Biochemist: The target is the molybdopterin synthase sulfur carrier subunit from Pseudomonadota: MNITVRYFASIREAMGTSSESLTTMATTVGALREELMARSEAAANALAHGKAVRMALNQEMCQGDAALKAGDEVAFFPPVTGG

The starting nanobody, numbered sequentially rather than by an antibody scheme, is: QVQLVESGGGLVQPGGSLRLSCVASGFTDDPNSYKTMGWFRQAPGKEREGLSRILLDPSGATSYSDSVKGRFTISRDNAKNTVYLQMNSLKPEDTAVYYCARFTYDRSSGTPTWYWGQGTQVTVSS

In silico complex, binder last:
């Protein structure tokens, strides 16, 4: 399915772009996150912070079990600093 | 103990084809981890670029970067612990060192780990 992904702050820096359109086999936001981790060491380090990485689906905050459909927009936000 | 060994690189003319192989050894199977194998390349003066990967689960799902989609095909032979990259319609800009890589993400600890092969040179030139 085709989706749009947006990356903020340190995740944007690690992914090398602020947004992209991509084709994914993932059916949930959590599965998509794991797929993106596998792109590079920088992506893995940025996205692997477990509960600290925040996610949104179509501009609403969500958890990894949120279901994806074609045309969806997913956003990843880094953990709050101070850790 | 863990090891990734690439082979199949060489010199080829534009429009030609090559097939790379990566043999994995020494890895343990942990069902609680997300695992992939894939191919990266690094051309002189450029950053390492991800090209393709395959999930090491029963689905065997694959993905490709836009730069190689439609020209490169990743595949896997579980019995031989081997992943392949079939490269067709090669262009001079495909000239690079190609690396096999394995990614493991332990969902329990949240720990990502990367494993890298030594690299194999691919040169596309007339």

Structural biologist: Every structure and binding outcome here is predicted, not measured.

Biochemist: How do you classify the effect of the binder replacements Phe103Val + Tyr105Asn on affinity?

Structural biologist: Strongly detrimental, by prediction. In CDR3, Phe103 rests against target Met37, Ala38 and Ala44, and Tyr105 against target Glu34, Met37 and Ala48. Removing both rings probably uncovers this largely nonpolar patch, and no reliable pose remains.

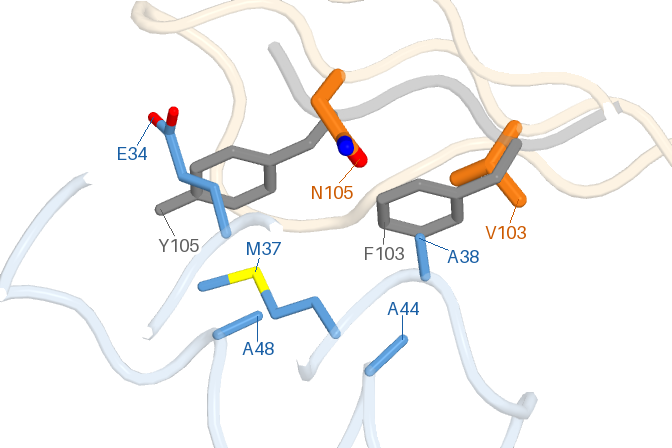
Phe103Val + Tyr105Asn is overlaid on the earlier pose, with old side chains gray, new ones orange, and target Glu34, Met37, Ala38, Ala44 and Ala48 blue. Here and below, any dashes link polar atoms that lie close in one sampled model; the text goes by what most predictions agree on, which may be fewer bonds.

Biochemist: Consider Arg107His + Gly110Trp. Does it raise, lower or preserve binding?

Structural biologist: It lowers predicted binding sharply. In CDR3, Arg107 forms a salt bridge with target Glu34, while Gly110 grazes target Ala48. The variant has no dependable placement, which could reflect lost charge, added bulk or both.

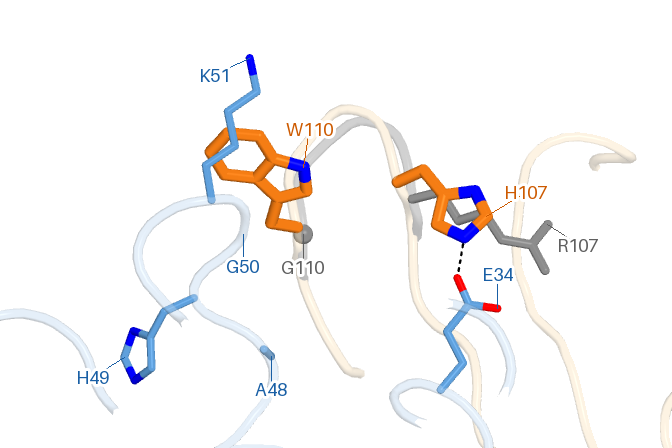
Arg107His + Gly110Trp appears with target Glu34, Ala48, His49, Gly50 and Lys51.

Biochemist: How does Tyr34Met + Tyr105Asp affect the bound state?

Structural biologist: The modelled complex is destabilised, and its geometry becomes uncertain. Binder Tyr34, in CDR1, and Tyr105 both lean on target Glu34. Aspartate might repel that glutamate, but the two replacements' effects cannot be separated.

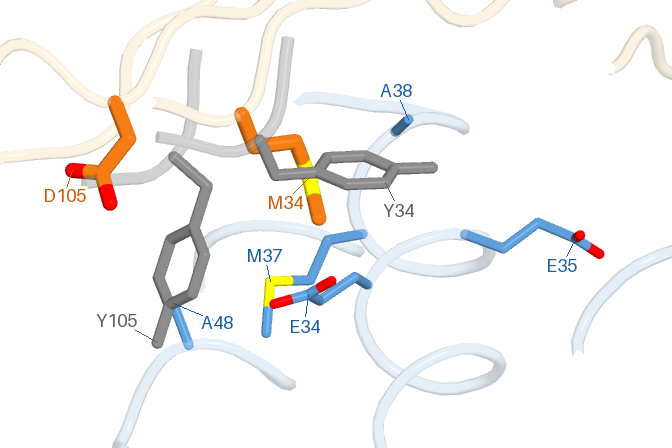
Tyr34Met + Tyr105Asp is overlaid on the earlier pose beside target Glu34, Glu35, Met37 and Ala48.

Biochemist: Is Tyr105Leu enhancing, neutral or detrimental?

Structural biologist: Detrimental to predicted affinity, with no convincing pose. Leucine is hydrophobic, but presumably cannot span target Glu34, Met37 and Ala48 as the longer, flat tyrosine does.

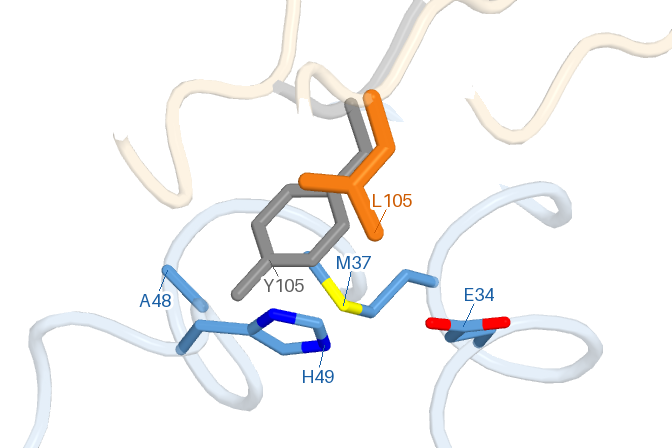
Tyr105Leu is shown with target Glu34, Met37, Ala48 and His49.

Biochemist: What does Lys35Thr do to binding?

Structural biologist: It raises predicted binding and enters the working design. Neither residue at this CDR1 position touches the target consistently, so contacts do not explain the gain. An effect on loop shape is possible.

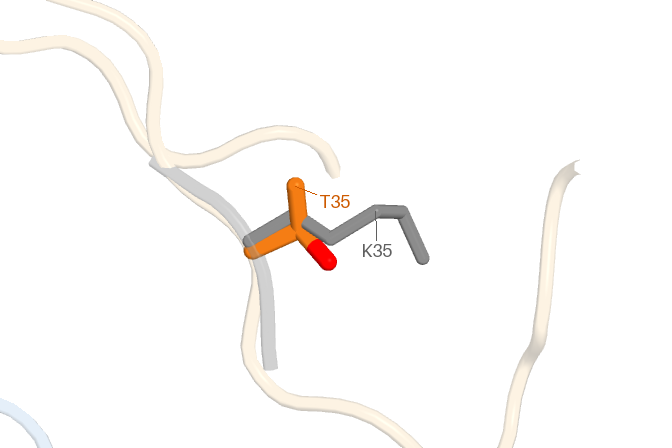
Lys35Thr is shown with no target residue close enough to draw.

Biochemist: How would you characterise the impact of Tyr105Asn on the bound state?

Structural biologist: It is greatly destabilised in the prediction, and the binder finds no clear position. Small, polar asparagine probably cannot replace the ring's packing against target Glu34, Met37 and Ala48.

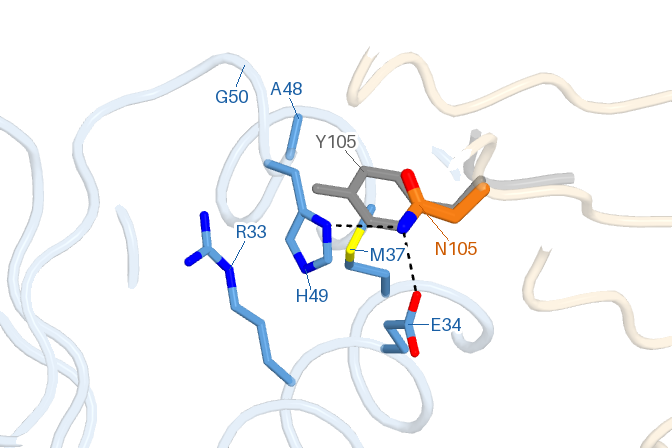
Tyr105Asn appears among target residues including Glu34, Met37 and Ala48.

Biochemist: How do you classify Phe103Tyr + Tyr105Asn?

Structural biologist: Highly detrimental to computed affinity. The pose changes, taking both positions away from the patch around target Met37. Binder Tyr103 meets target Met61, while Asn105 lies against target Phe77, Pro79 and Val80 and hydrogen-bonds to Arg54 and the Pro78 backbone. These new contacts apparently do not compensate for the old ones.

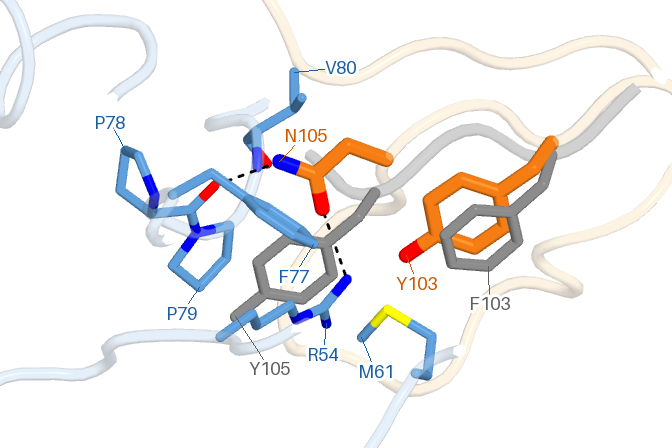
Phe103Tyr + Tyr105Asn is shown with the old binder laid onto the new pose, beside target Arg54, Met61 and Phe77 through Val80.

Biochemist: Does Thr36Arg raise, lower or preserve binding?

Structural biologist: It lowers expected binding substantially. Thr36 in CDR1 only brushes target Ala38, yet arginine leaves no trustworthy pose. There may be too little room for a long, charged side chain.

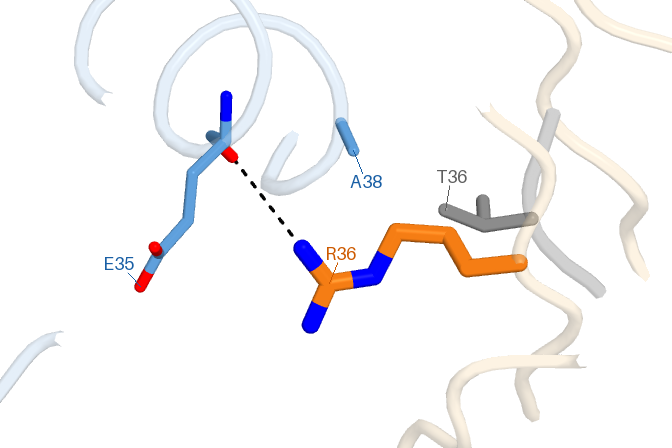
Thr36Arg is drawn beside target Glu35 and Ala38.

Biochemist: What happens to the complex with Tyr34Gln + Phe103Thr?

Structural biologist: It is predicted to be much less stable, with no settled arrangement. The binder gives up one ring against target Glu34 and another against target Met37, Ala38 and Ala44. Lost aromatic packing is a plausible cause, though this step isolates neither replacement.

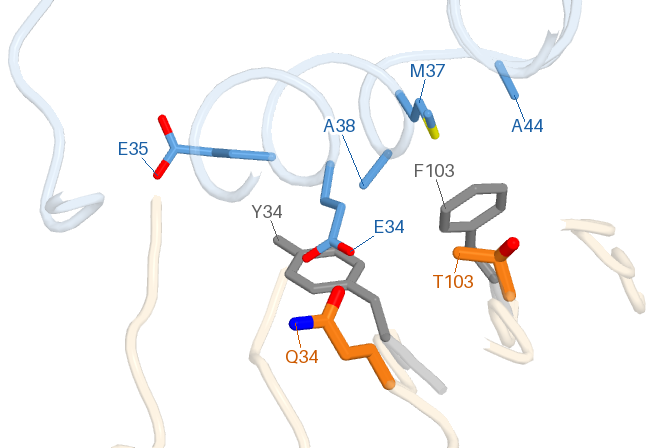
Tyr34Gln + Phe103Thr is overlaid on the earlier pose near target Glu34, Met37, Ala38 and Ala44.

Biochemist: How do you rate the effect of Arg107Pro on affinity?

Structural biologist: Severely detrimental in the model, which cannot place the binder reliably. Proline has no charge to pair with target Glu34, and its constrained backbone may also distort CDR3.

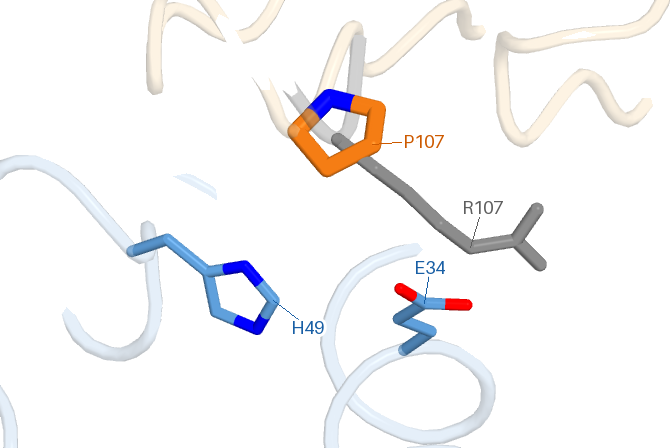
Arg107Pro appears with target Glu34 and His49.

Biochemist: Consider Arg53Trp. Which way does binding move, if at all?

Structural biologist: Predicted binding rises, and the replacement joins Lys35Thr in the working design. Arg53, in CDR2, hydrogen-bonds to the backbone of target Glu35 and touches Ala38. Tryptophan instead bonds to the backbone of target Ala38 and lies against Ala38 and Arg39, while binder Ala61 regains its contact with target Met25. The indole probably suits this helix end because it offers a broad surface and a hydrogen-bond donor without putting positive charge beside the target's arginine.

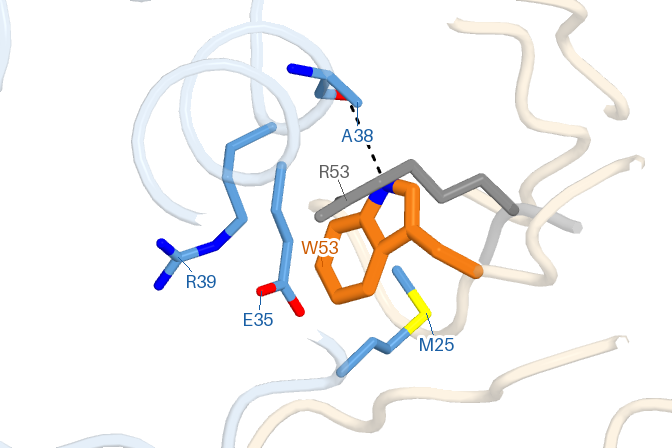
Arg53Trp is shown with target Met25, Glu35, Ala38 and Arg39.

Biochemist: How does the bound state respond to Phe103Tyr alone?

Structural biologist: The computed complex is strongly destabilised and has no well-defined pose. Tyrosine adds only a hydroxyl, but against target Met37, Ala38 and Ala44 that group may be crowded or buried without a partner.

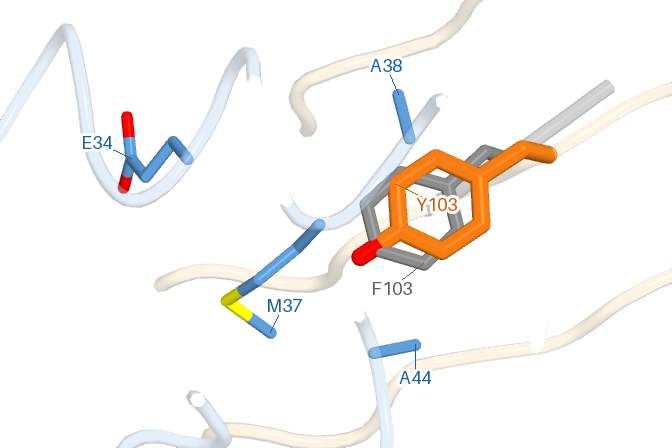
Phe103Tyr is drawn with target Glu34, Met37, Ala38 and Ala44.

Biochemist: Is Phe103Tyr + Arg107Lys enhancing, neutral or detrimental?

Structural biologist: Very detrimental to predicted affinity, with no credible placement. Lysine keeps the positive charge that pairs with target Glu34, but does not rescue a design carrying Tyr103, which is damaging by itself.

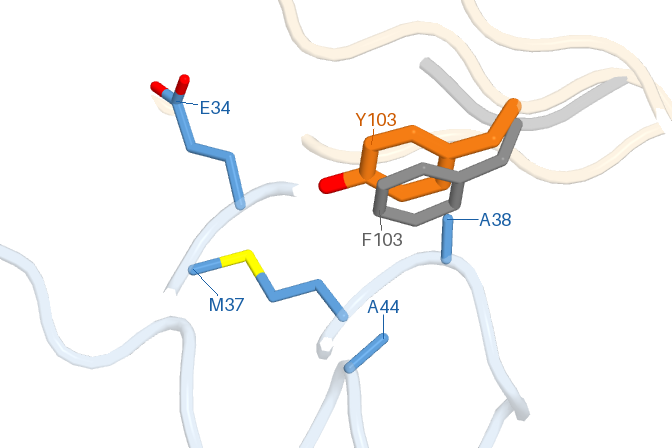
Phe103Tyr is overlaid on the earlier pose beside target Glu34, Met37, Ala38 and Ala44.

Biochemist: What does Ala61Leu + Tyr105Trp do to binding?

Structural biologist: It lowers modelled binding greatly and leaves the pose unresolved. Ala61 in CDR2 sits against target Met25, and binder Tyr105 against target Glu34, Met37 and Ala48. Both side chains grow, so either might overfill its site.

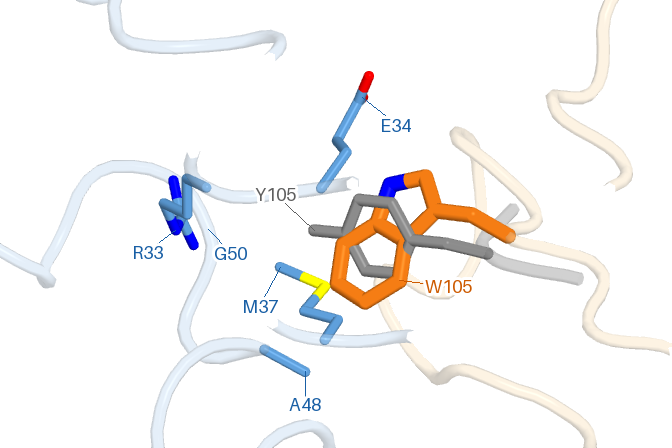
Tyr105Trp is overlaid on the earlier pose near target Arg33, Glu34, Met37, Ala48 and Gly50.

Biochemist: How would you characterise the impact of Leu55Gly?

Structural biologist: The predicted stability of the complex is essentially unaltered. Leu55 in CDR2 only skims target Met25, and glycine makes no lasting contact, suggesting that this side chain contributes little. The working design keeps leucine.

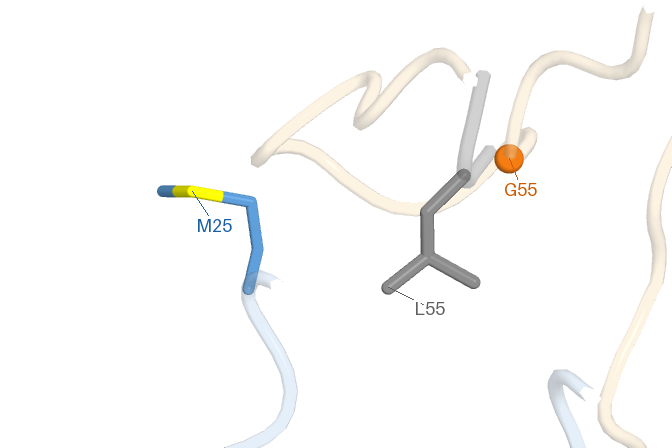
Leu55Gly appears beside target Met25.

Biochemist: How do you classify Arg107Lys alone?

Structural biologist: Strongly detrimental to expected affinity. Lysine retains both the packing and the salt bridge with target Glu34, but binder Tyr105 loses its contact with that glutamate. Arginine's flat guanidinium group may organise this cluster in a way that charge alone cannot, although the contact change is small for so large a loss.

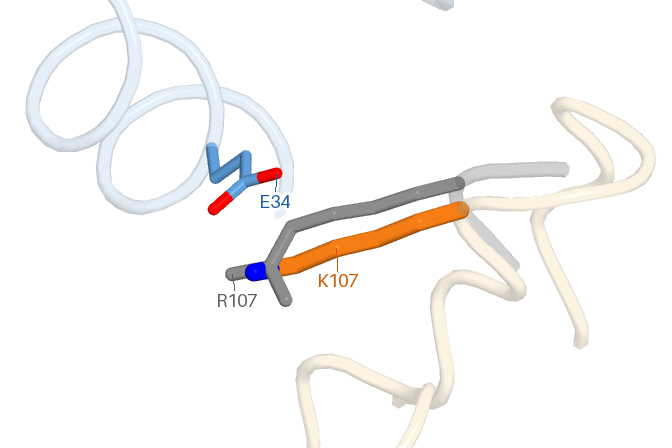
Arg107Lys is shown with target Glu34.

Biochemist: Does Thr62Lys + Trp114Phe raise, lower or preserve binding?

Structural biologist: It raises predicted binding, and both replacements enter the working design. Thr62 in CDR2 has a marginal contact with target Met25, whereas lysine has no steady partner. In CDR3, Phe114 keeps tryptophan's contacts with target Ala38, Ser40 and Glu41 but gives up Ala44. Meanwhile, binder Tyr105 gains packing against target His49 and a hydrogen bond to its backbone. The smaller ring may let CDR3 settle differently, but neither replacement can be credited alone.

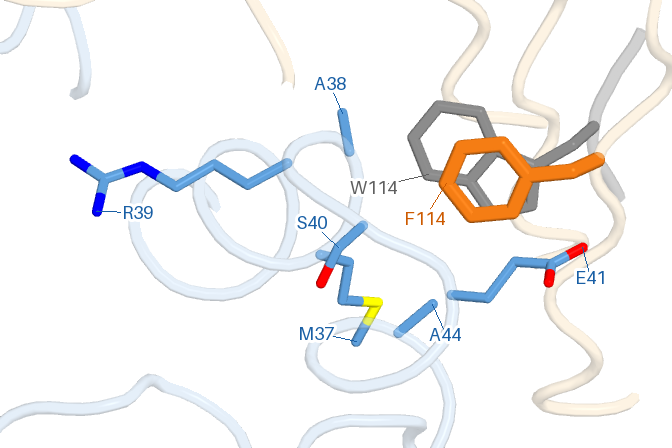
Trp114Phe appears with target Met37 through Glu41 and Ala44.

Biochemist: How does Trp53Met affect the bound state?

Structural biologist: The modelled complex is severely destabilised, with no reliable pose. Methionine's flexible side chain cannot donate a hydrogen bond to the backbone of target Ala38, and probably covers Ala38 and Arg39 less well than the indole.

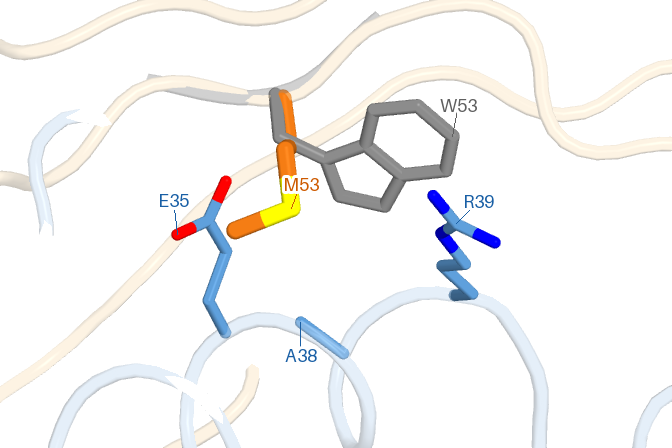
Trp53Met is overlaid on the earlier pose beside target Glu35, Ala38 and Arg39.

Biochemist: Which design is best overall?

Structural biologist: The one carrying Lys35Thr + Arg53Trp + Thr62Lys + Trp114Phe: QVQLVESGGGLVQPGGSLRLSCVASGFTDDPNSYTTMGWFRQAPGKEREGLSWILLDPSGAKSYSDSVKGRFTISRDNAKNTVYLQMNSLKPEDTAVYYCARFTYDRSSGTPTFYWGQGTQVTVSS

It is predicted to bind far better than the starting nanobody, with moderate confidence in the interface. Its framework also takes part, with Phe40 against target Arg39 and Trp116 touching and hydrogen-bonding to target Glu41.

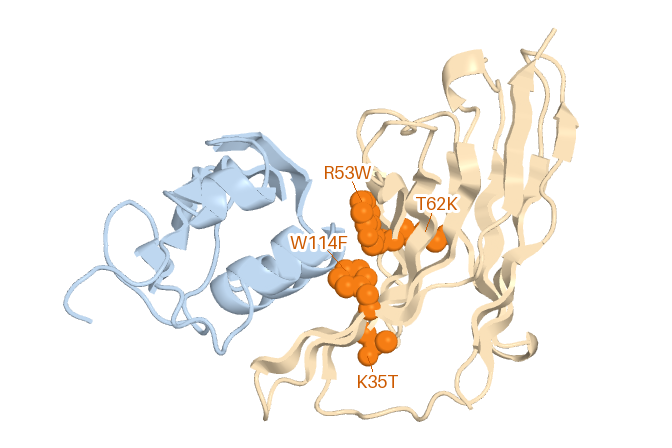
The whole final complex shows the target in pale blue and the binder in pale orange, with the side chains of Thr35, Trp53, Lys62 and Phe114 as orange spheres.

Biochemist: So what does this target want from a binder?

Structural biologist: The predictions favor closely fitted aromatic rings over the helical patch at target Met37, Ala38 and Ala44, with polar bonds around it. In the binder's CDR3, that means phenylalanine at 103, tyrosine at 105 reaching target His49, and arginine at 107 pairing with target Glu34. In CDR2, they favor tryptophan at 53, combining packing with a backbone hydrogen bond. Binder Tyr34, Ala61, Pro112 and Phe114 supply the surrounding contacts, though no step isolates their contributions. Binder Thr35 is favored without steady contact, and Lys62 is supported only together with Phe114.

The predictions argue against adding a hydroxyl at binder position 103, trading the ring at 105 or 53 for a smaller side chain, putting arginine at 36, or replacing Arg107, even with lysine.